# Antibody Fv variants against holo-[acyl-carrier-protein] synthase

The target was holo-[acyl-carrier-protein] synthase from Borrelia turicatae.

Target sequence (residues unprefixed): MTKSIGCDIIKVTRFNSFLQNRKKLERFFTQREIENSAMKGKGVLESLAGKFSAKESLIKALSPLINIKIKYSLKDIEIISLPKGNIIFQLHNDIKTLINQMNLKLYLTISHEREYAIAFVIVEN

Starting Fv (heavy chain H:, light chain L:, each numbered sequentially): VH: QVQLVQSGAEVKKPGSSVKVSCKASGGTDDYFSASWVRQAPGQGLEYLGYIFDVLGVLRYNQKFKGRVTITADKSTSTAYMELSSLRSEDTAVYYCARDNGDYGESGILDYWGQGTMVTVSS VL: DVVMTQSPLSLPVTLGQPASISCRSSQSLLDSYDDSYLYWFQQRPGQSPRRLIYKISNRDSGVPDRFSGSGSGTDFTLKISRVEAEDVGVYYCMQQRLVRFTFGQGTKLEIK

Folding the sequences together gives this model.
């Protein structure tokens, strides 16, 4: 049963400030996420924006369901690309524990068009 | 379309260093990446490392224990690979390779330089 | 680390006959969370390597359709439907795991 949804749209050029700023990248992205975006070549900014939008979409979707006051980093909400082209969340630390305790299932899609990236999250149980 | 031109052959003594350059021309993208691969005489291909300068991504093959340093200069479209503490076993042709700069998944190791012979002998 | 094992290492073939090269990975590509893919390269005598097949089965531009790649999981195959004189060289499979690349040992294709 669908419990919540979340959506976030973001302008890709916002991520120009991440270029050549490794500390800023590492604040929000895991090493695996950074390497995945590096492999996108010209699509690197769209890739970063999509991942960030996905993280924000999850937070928006969870807000009505759980107490978001728990401490978390955006690195705790990791975006994973699977070989068949689908993408999933891999959660870490307290947010992972909360999702598992509530037996929630997460569904994610990301789309981007040069100027914008958008993510949608569906939360089910 | 993209051409990768590497620096010329070098003869080096054991214990010294070599720095090989790889310049991209034609169709070059704003985002610069490069891989380095070597091939000892009569042997297969061996990965050395990767750089994507814009995000500061660097990956080295652990076999080399910090002897390899990979850098890039986006303004000249040139990647560099330096191998230190040279041994006779490092005698090989050193290749650079990169993607074509297109979006997404098609660009892995699709353009290769001509190779640079590095000979290590006393 | 991942090990890529090719078979055979030497492949003499009569002109016009098919050829098949096997590549096996020590770790499944299907279960990786690290964006893992498989590639094929050709190195003609005295030349730099050339990419033939990206992401298991996609031919690069300018690669003849007599070349095909297939496989999944741990087992992958490069096939040449009719070997031509220009196909002489060494063929390598390679696994990509994010920014890590691991080559097989190479398969030397020769005309009998």
């Amino acid at each position: 049963m669908t419990k919540s949804i979340g959506c976030d749209i973001i302008k890709v050029t916002r991520f120009n400030s991440f270029l050549q700023n490794r500390k800023k990248l590492e604040r929000f992205f895991t090493q695996r996420e950074i390497e995945n975006s590096a492999m996108k070549g010209k699509g690197v900014l769209e890739s970063l924006a999509g991942k960030f939008s996905a993280k924000e979409s999850l937070i928006k979707a969870l807000s009505p369901l759980i107490n978001i006051k728990i401490k978390y980093s955006l690195k705790d909400i990791e975006i994973i690309s699977l070989p068949k082209g689908n993408i999933i969340f891999q959660l870490h630390n307290d947010i992972k524990t909360l999702i598992n305790q509530m037996n929630l299932k997460l569904y994610l899609t990301i789309s981007h068009e040069r100027e914008y990236a958008i993510a949608f999250v569906i939360v089910e149980n | 379309q993209v051409q990768l031109v590497q620096s010329g052959a070098e003869v080096k003594k054991p214990g010294s260093s070599v720095k090989v350059s790889c310049k991209a021309s034609g169709g070059t993208d704003d985002y610069f990446s490069a891989s380095w691969v070597r091939q000892a005489p009569g042997q297969g291909l061996e990965y050395l490392g990767y750089i994507f300068d814009v995000l500061g991504v660097l990956r080295y093959n652990q076999k080399f224990k910090g002897r390899v340093t990979i850098t890039a200069d986006k303004s000249t479209s040139t990647a560099y690979m330096e191998l230190s503490s040279l041994r006779s076993e490092d005698t090989a042709v050193y290749y650079c390779a990169r993607d074509n700069g297109d979006y997404g998944e098609s660009g892995i190791l699709d353009y290769w330089g001509q190779g640079t012979m590095v000979t290590v002998s006393s | 680390d991942v090990v890529m094992t090719q078979s055979p290492l030497s492949l003499p073939v009569t002109l016009g006959q098919p050829a098949s090269i096997s590549c096996r990975s020590s770790q499944s590509l299907l279960d990786s969370y690290d964006d893992s893919y498989l590639y094929w390269f050709q190195q003609r005598p005295g030349q730099s390597p050339r990419r033939l097949i990206y992401k298991i089965s996609n031919r690069d531009s300018g690669v003849p359709d007599r070349f095909s790649g297939s496989g999944s999981g741990t087992d992958f195959t490069l096939k040449i439907s009719r070997v031509e004189a220009e196909d002489v060289g060494v063929y390598y499979c390679m696994q990509q795991r994010l920014v890590r690349f691991t080559f097989g040992q190479g398969t030397k294709l020769e005309i009998k």

All structures and binding effects described here were computed by a prediction model, not measured in a laboratory.

## Variant 1

H:V54L/H:G101Y enlarged two residues. In CDR-H2, H:Val54 had rested against Leu19 and shared a backbone hydrogen bond with Gln20; in CDR-H3, H:Gly101 had grazed Lys42. The result was a large predicted loss. The Fv could no longer be placed reliably, perhaps because of the added bulk.

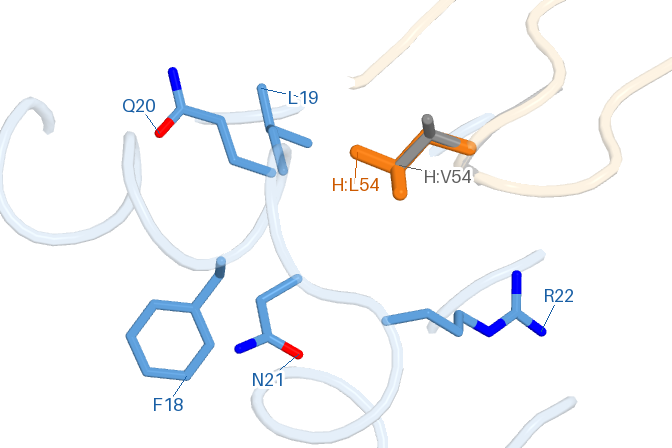
H:V54L near Leu19 and Gln20, with the old binder overlaid on the new pose (old side chain gray, new orange, target blue). Throughout, dashed lines are the polar contacts of just the one model drawn; only those that persist from model to model count as bonds in the text.

## Variant 2

H:D53H/H:V54M/H:L55W altered three consecutive CDR-H2 residues. H:Asp53 had brushed Gln20, H:Val54 had met Leu19, and H:Leu55 had nestled among Leu25, Ile34, Ser37, Ala38 and Val44. Predicted binding was reduced, and no dependable pose emerged. Tryptophan may have been too large for that mostly hydrophobic patch.

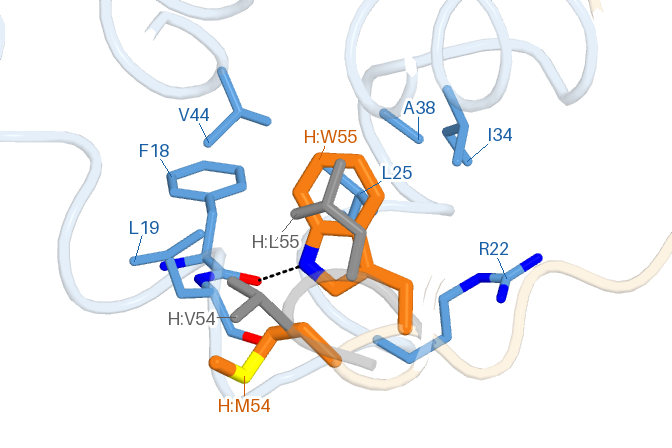
H:L55W and H:V54M with Leu19, Leu25, Ile34, Ala38 and Val44.

## Variant 3

H:L55W/L:Q96V replaced the same leucine along with L:Gln96 of CDR-L3, which had lightly touched Met39. The variant was far inferior by the score, and its placement was uncertain. Having appeared in two losses, H:Trp55 was the likelier cause, although it was never tested alone.

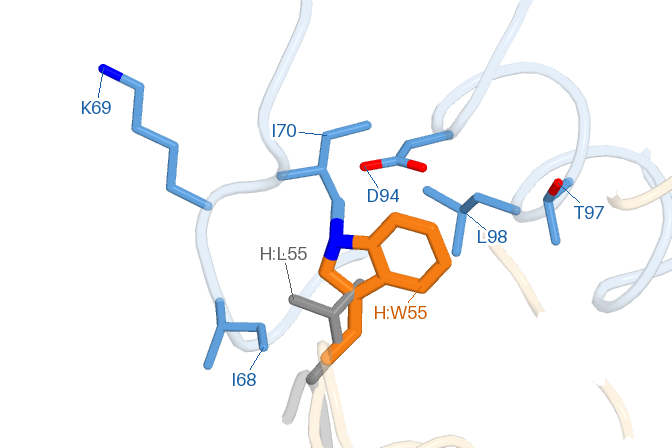
H:L55W with Ile68, Lys69, Ile70 and Asp94, the old binder overlaid on the new pose.

## Variant 4

H:D53T/H:Y103R changed the aspartate near Gln20 and a CDR-H3 tyrosine that had lain against Lys42, Gly43 and Arg114. Predicted binding was essentially unchanged, and the baseline stayed. Neither new residue kept a steady contact, while H:Asp29 gained a salt bridge to Lys42. The tyrosine's packing appeared dispensable.

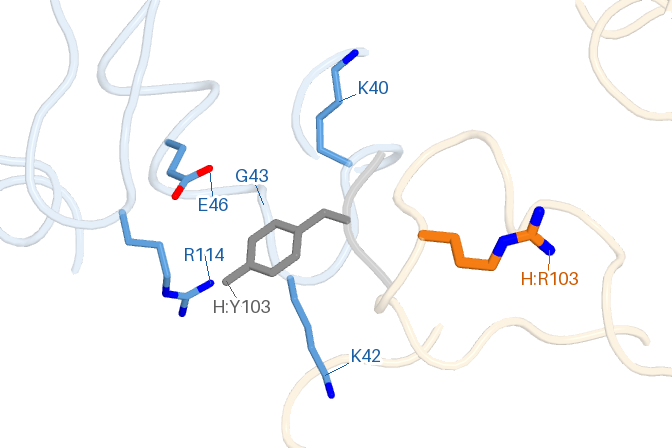
H:Y103R with Lys42, Gly43, Glu46 and Arg114.

## Variant 5

H:T28D/H:F52Y swapped a CDR-H1 threonine without lasting contacts and a CDR-H2 phenylalanine seated on Ala38 and Val44. Predicted binding was sharply reduced, with no trustworthy pose. Burying a hydroxyl against nonpolar side chains could have been costly, though the added charge may also have mattered.

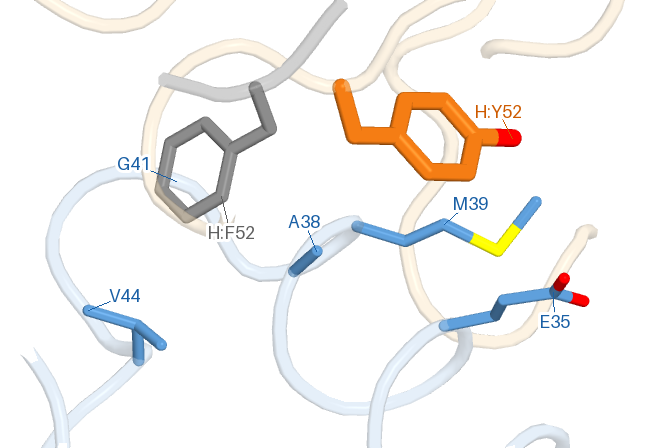
H:F52Y with Ala38, Gly41 and Val44.

## Variant 6

H:V54I/H:L58E/H:G101S changed the valine on Leu19, a CDR-H2 leucine with no steady target partner, and the glycine beside Lys42. A large predicted loss followed. The modelled complex was too uncertain for its contacts to show which swap was responsible.

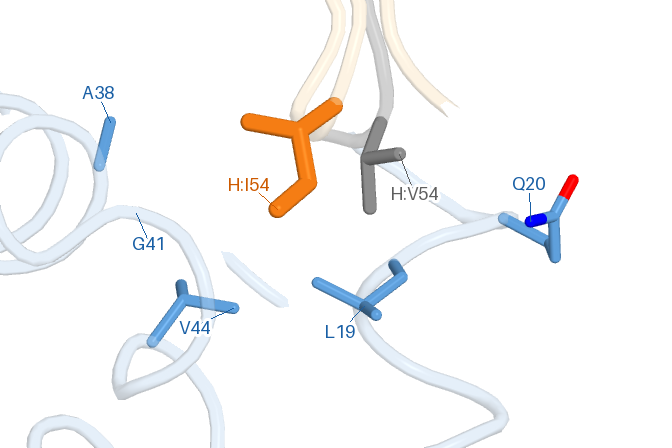
H:V54I with Leu19, Gln20 and Val44.

## Variant 7

H:Y103K/H:E105D removed the CDR-H3 ring lying on Lys42, Gly43 and Arg114, and shortened a glutamate that had only skimmed Lys40. This brought a large predicted gain and became the baseline.

H:Asp105 formed a salt bridge with Lys40, packed against Met39 and made a backbone hydrogen bond to it. H:Lys103 had no stable contact, and H:Gly104 lost its backbone bond to Lys40. The shorter acid plausibly met Lys40 better, but neither swap was isolated.

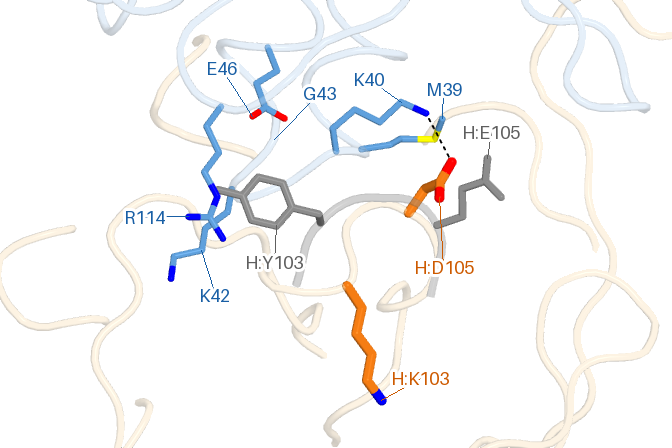
H:Y103K/H:E105D with Met39, Lys40, Lys42 and Arg114.

## Variant 8

H:D53P/H:G104E replaced two residues with marginal contacts: H:Asp53 by Gln20, and H:Gly104 by Met39, Lys40 and Gly41. Predicted binding was improved, and both swaps were carried forward.

H:Glu104 packed against Lys40 despite the nearby negative charge of Glu46, and L:Tyr33 picked up Ile88. H:Pro53 still hardly met the target. The new packing, or a CDR-H2 stiffened by proline, may have helped.

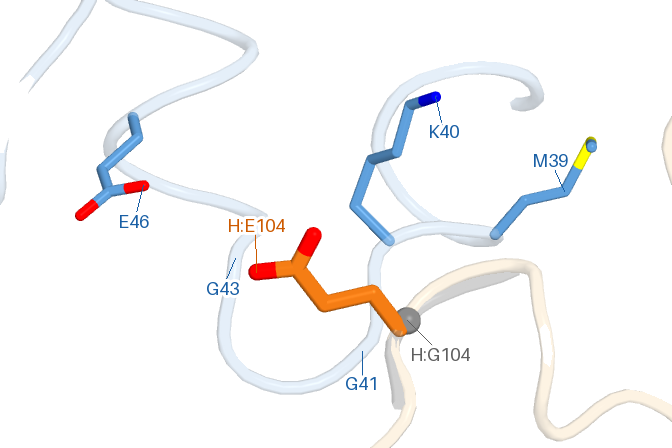
H:G104E with Met39, Lys40, Gly41 and Glu46.

## Variant 9

H:G101D/H:D105Y changed the glycine, now backbone-bonded to Lys42, and the aspartate paired with Lys40. The variant was about level by the score and was not kept.

H:Asp101 retained the backbone bond and packed against Gly41 and Lys42. H:Tyr105 hydrogen-bonded to Asn36 and covered Met39 and Lys40. H:Glu104 took over the Lys40 salt bridge, which may have offset its loss at H:105.

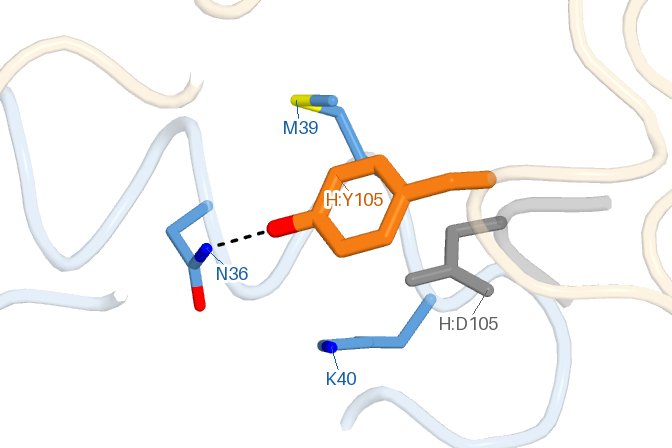
H:D105Y with Asn36, Met39 and Lys40.

## Variant 10

H:D105A/L:S36W trimmed the aspartate on Lys40 and enlarged a CDR-L1 serine that had grazed Pro83. Predicted binding was probably reduced. Neither replacement engaged the target steadily, although H:Lys103 paired with Glu46. Unlike tyrosine, alanine seemingly offered little in exchange for the lost salt bridge.

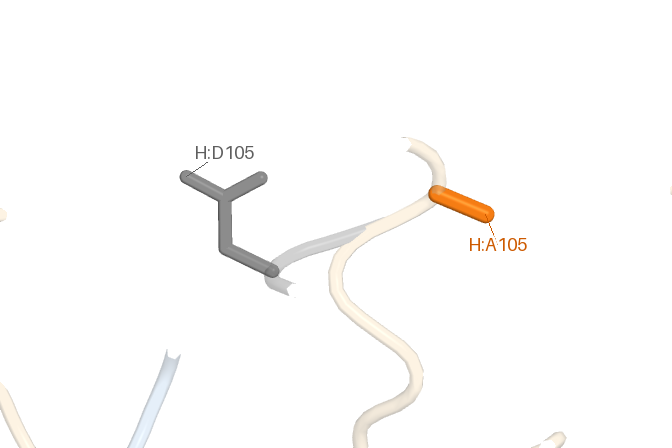
H:D105A, with the old binder overlaid on the new pose and no target residue near enough to draw.

## Variant 11

H:V54I/H:G101S/H:D105Y revisited the valine on Leu19 and Gln20, the glycine bonded to Lys42, and the aspartate on Lys40. A slight predicted gain made this the baseline.

H:Ile54 kept Leu19 but lost the Gln20 bond, H:Ser101 added packing against Lys42, and H:Tyr105 had no steady contact. These changes did not clearly explain the gain. Since two of the swaps had appeared in variant 6, H:L58E became the suspect there, although the backgrounds differed.

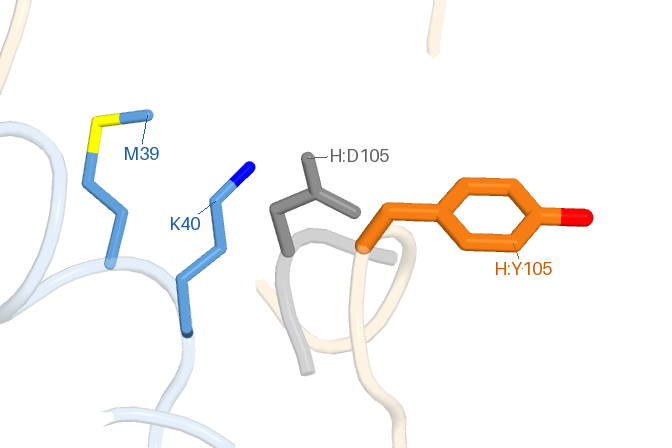
H:D105Y with Met39 and Lys40.

## Variant 12

L:D34E/L:D35Y exchanged two CDR-L1 aspartates, the first salt-bridged to Arg32 and the second hydrogen-bonded to Asn36. The variant was superior by the score and became the baseline.

Both polar links gave way to packing, L:Glu34 against Arg32 and L:Tyr35 against Met39 and Ser81. L:Tyr37 also gained a hydrogen bond to the Pro83 backbone, and H:Tyr105 settled against Asn36. The new ring may have helped by spanning the target's helix and neighboring strand.

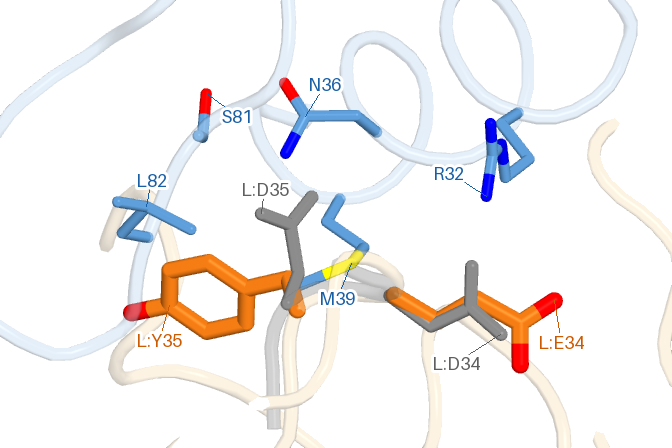
L:D34E/L:D35Y with Arg32, Asn36, Met39 and Ser81.

## Variant 13

H:S101P/L:Y35D replaced the serine on Lys42 and reverted the tyrosine on Met39 and Ser81. The outcome was a predicted loss. H:Pro101 preserved the Lys42 contacts, whereas L:Asp35 returned to Asn36 and H:Tyr105 lost its hydrogen bond there. This fitted a useful role for L:Tyr35, though proline could also have strained CDR-H3.

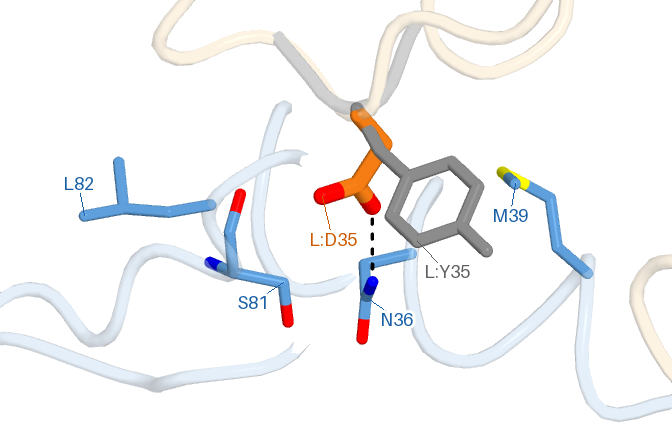
L:Y35D with Asn36, Met39 and Ser81.

## Variant 14

H:Y31W/H:V57Q changed a CDR-H1 tyrosine lying on Gly41, Lys42 and Val44, and a CDR-H2 valine loosely touching Arg22, Gln31, Ile34, Glu35 and Ala38. Predicted binding was greatly reduced.

H:Gln57 hydrogen-bonded to Arg22, Gln31 and Glu35, but H:Trp31 missed Val44. The H:Arg59 salt bridge to Glu35 and the H:Ser101 backbone bond to Lys42 also disappeared. The new bonds apparently could not repay those losses.

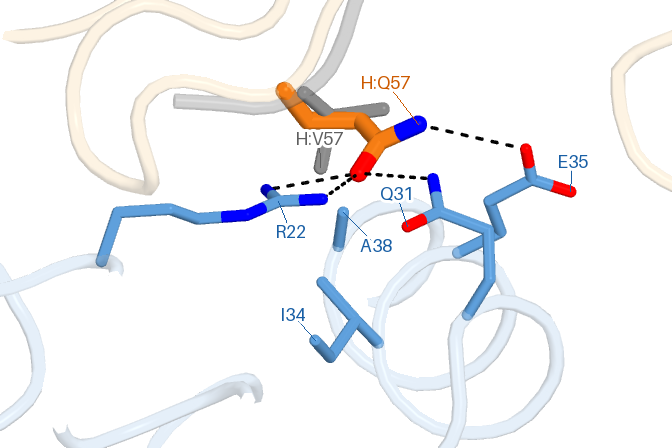
H:V57Q with Arg22, Gln31 and Glu35.

## Variant 15

H:Y50W/H:Y105D/L:L98M altered a CDR-H2 tyrosine just reaching Ala38, the tyrosine on Asn36, Met39 and Lys40, and a CDR-L3 leucine against Arg32, Glu35 and Asn36. It was inferior by the score.

H:Trp50 packed against Ala38, and L:Met98 kept the leucine's partners. H:Asp105 took the Lys40 salt bridge from H:Glu104, while H:Ser101 and L:Glu34 lost packing. The contacts singled out no cause.

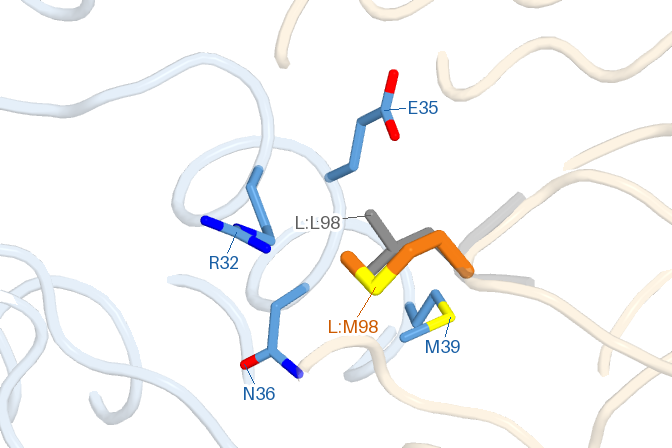
L:L98M with Arg32, Glu35 and Asn36.

## Variant 16

H:R59W/H:E104Y put aromatics in place of the CDR-H2 arginine paired with Glu35 and the CDR-H3 glutamate paired with Lys40. A predicted loss resulted. H:Trp59 found no steady partner, while H:Tyr104 packed against Lys40 and Gly43 and hydrogen-bonded to Glu46. Losing the salt bridges probably outweighed relieving the repulsion from Glu46.

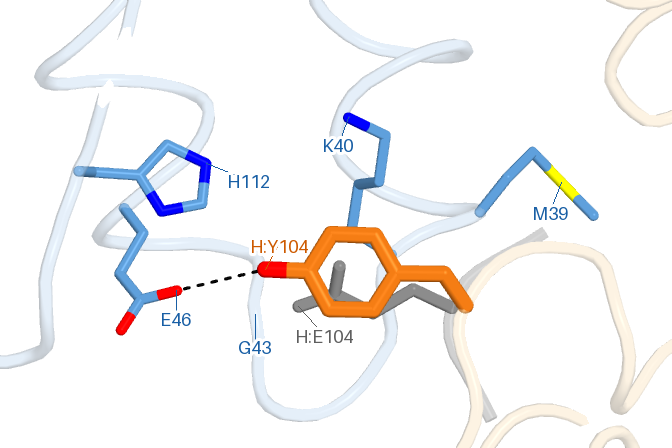
H:E104Y with Lys40, Gly43 and Glu46.

## Variant 17

H:D29L/H:E104Y removed a CDR-H1 acid at the edge of Lys42, along with the glutamate on Lys40. The variant was far inferior by the score.

H:Leu29 made no lasting contact, and H:Tyr104 lay against Lys42 and Gly43. H:Tyr31 left Gly41, Lys42 and Val44 for Leu19, suggesting a disturbed grip on the target loop.

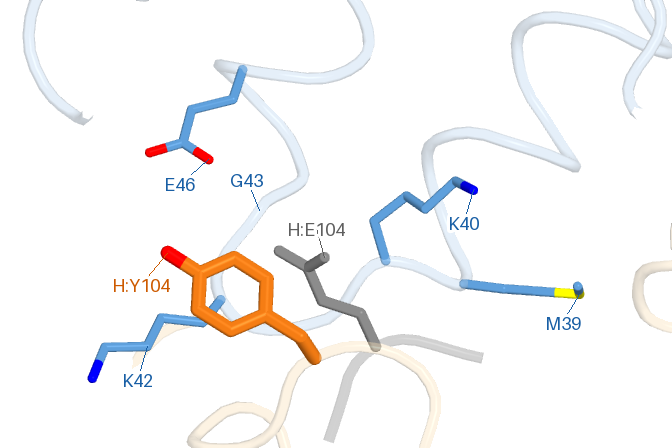
H:E104Y with Lys40, Lys42 and Gly43.

## Variant 18

H:Y105D/L:Y37L replaced the tyrosine on Asn36, Met39 and Lys40 and the CDR-L1 tyrosine on Pro83. Predicted binding was about unchanged, so the baseline stood.

H:Asp105 bonded to Met39 and took over the Lys40 salt bridge. L:Leu37 had no steady contact, and L:Tyr33 lost Ile80 and Leu82. As in variant 9, aspartate and tyrosine looked like comparable options at H:105.

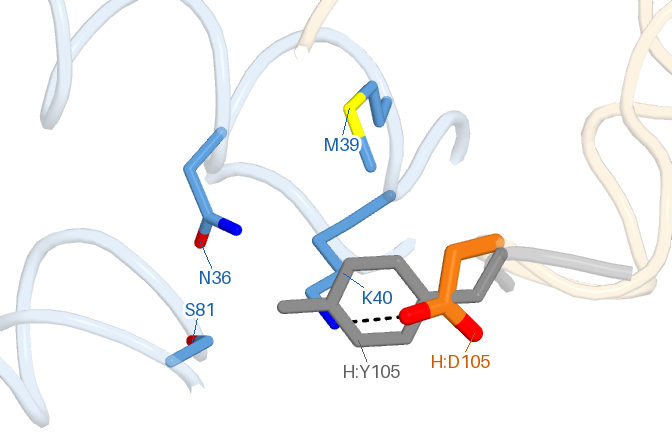
H:Y105D with Asn36, Met39 and Lys40.

## Variant 19

H:D102K/L:S36N reversed the charge of a CDR-H3 aspartate salt-bridged to Lys42 and changed the serine near Pro83. There was no clear predicted gain or loss, and neither swap was kept. H:Lys102 still packed against Lys42 despite their like charges, and L:Asn36 only brushed Pro83. That salt bridge may have contributed little, as is common for solvent-exposed pairs.

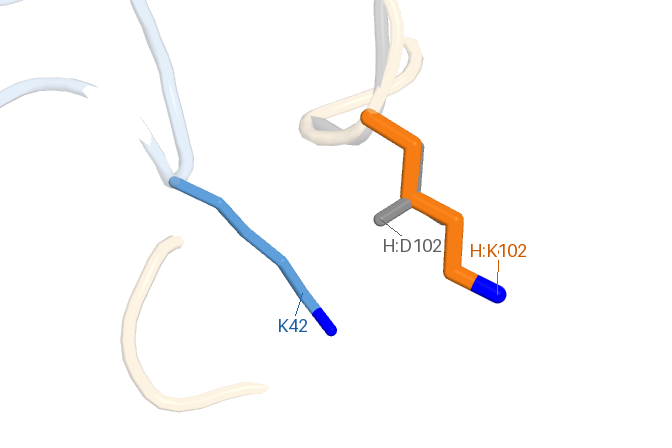
H:D102K with Lys42.

## Final design

The best design was variant 12, far superior to the start by the score and with a confidently predicted interface. It carried H:D53P/H:V54I/H:G101S/H:Y103K/H:G104E/H:E105Y/L:D34E/L:D35Y.

Final sequence: VH: QVQLVQSGAEVKKPGSSVKVSCKASGGTDDYFSASWVRQAPGQGLEYLGYIFPILGVLRYNQKFKGRVTITADKSTSTAYMELSSLRSEDTAVYYCARDNSDKEYSGILDYWGQGTMVTVSS VL: DVVMTQSPLSLPVTLGQPASISCRSSQSLLDSYEYSYLYWFQQRPGQSPRRLIYKISNRDSGVPDRFSGSGSGTDFTLKISRVEAEDVGVYYCMQQRLVRFTFGQGTKLEIK

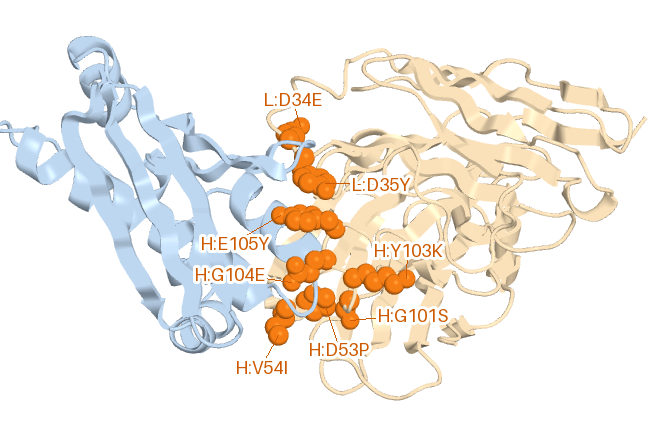
The final complex, with the target pale blue, the binder pale orange and side chains differing from the start as orange spheres.

## What the predictions favored

The predictions favored closely fitted hydrophobic residues against Leu19, Leu25, Ala38 and Val44: H:Phe52, H:Leu55 and isoleucine or valine at H:54, with H:Tyr31 covering Gly41, Lys42 and Val44.

They also favored H:Arg59 opposite Glu35 and an acid at H:104 or H:105 for Lys40. With H:Glu104 present, H:105 accepted aspartate or tyrosine. Glycine, serine and aspartate all served at H:101, whose backbone bonded to Lys42, while neither the acid at H:102 nor the ring at H:103 seemed necessary. In the light chain, the preferred design had L:Tyr35 across Met39 and Ser81 and retained L:Leu98 along the helix.

The predictions argued against larger or more polar residues at H:31, H:52, H:55 and H:57, an acid at H:58, and aromatics replacing the charges at H:59 and H:104. All these swaps came in combinations, so each individual preference remained an inference.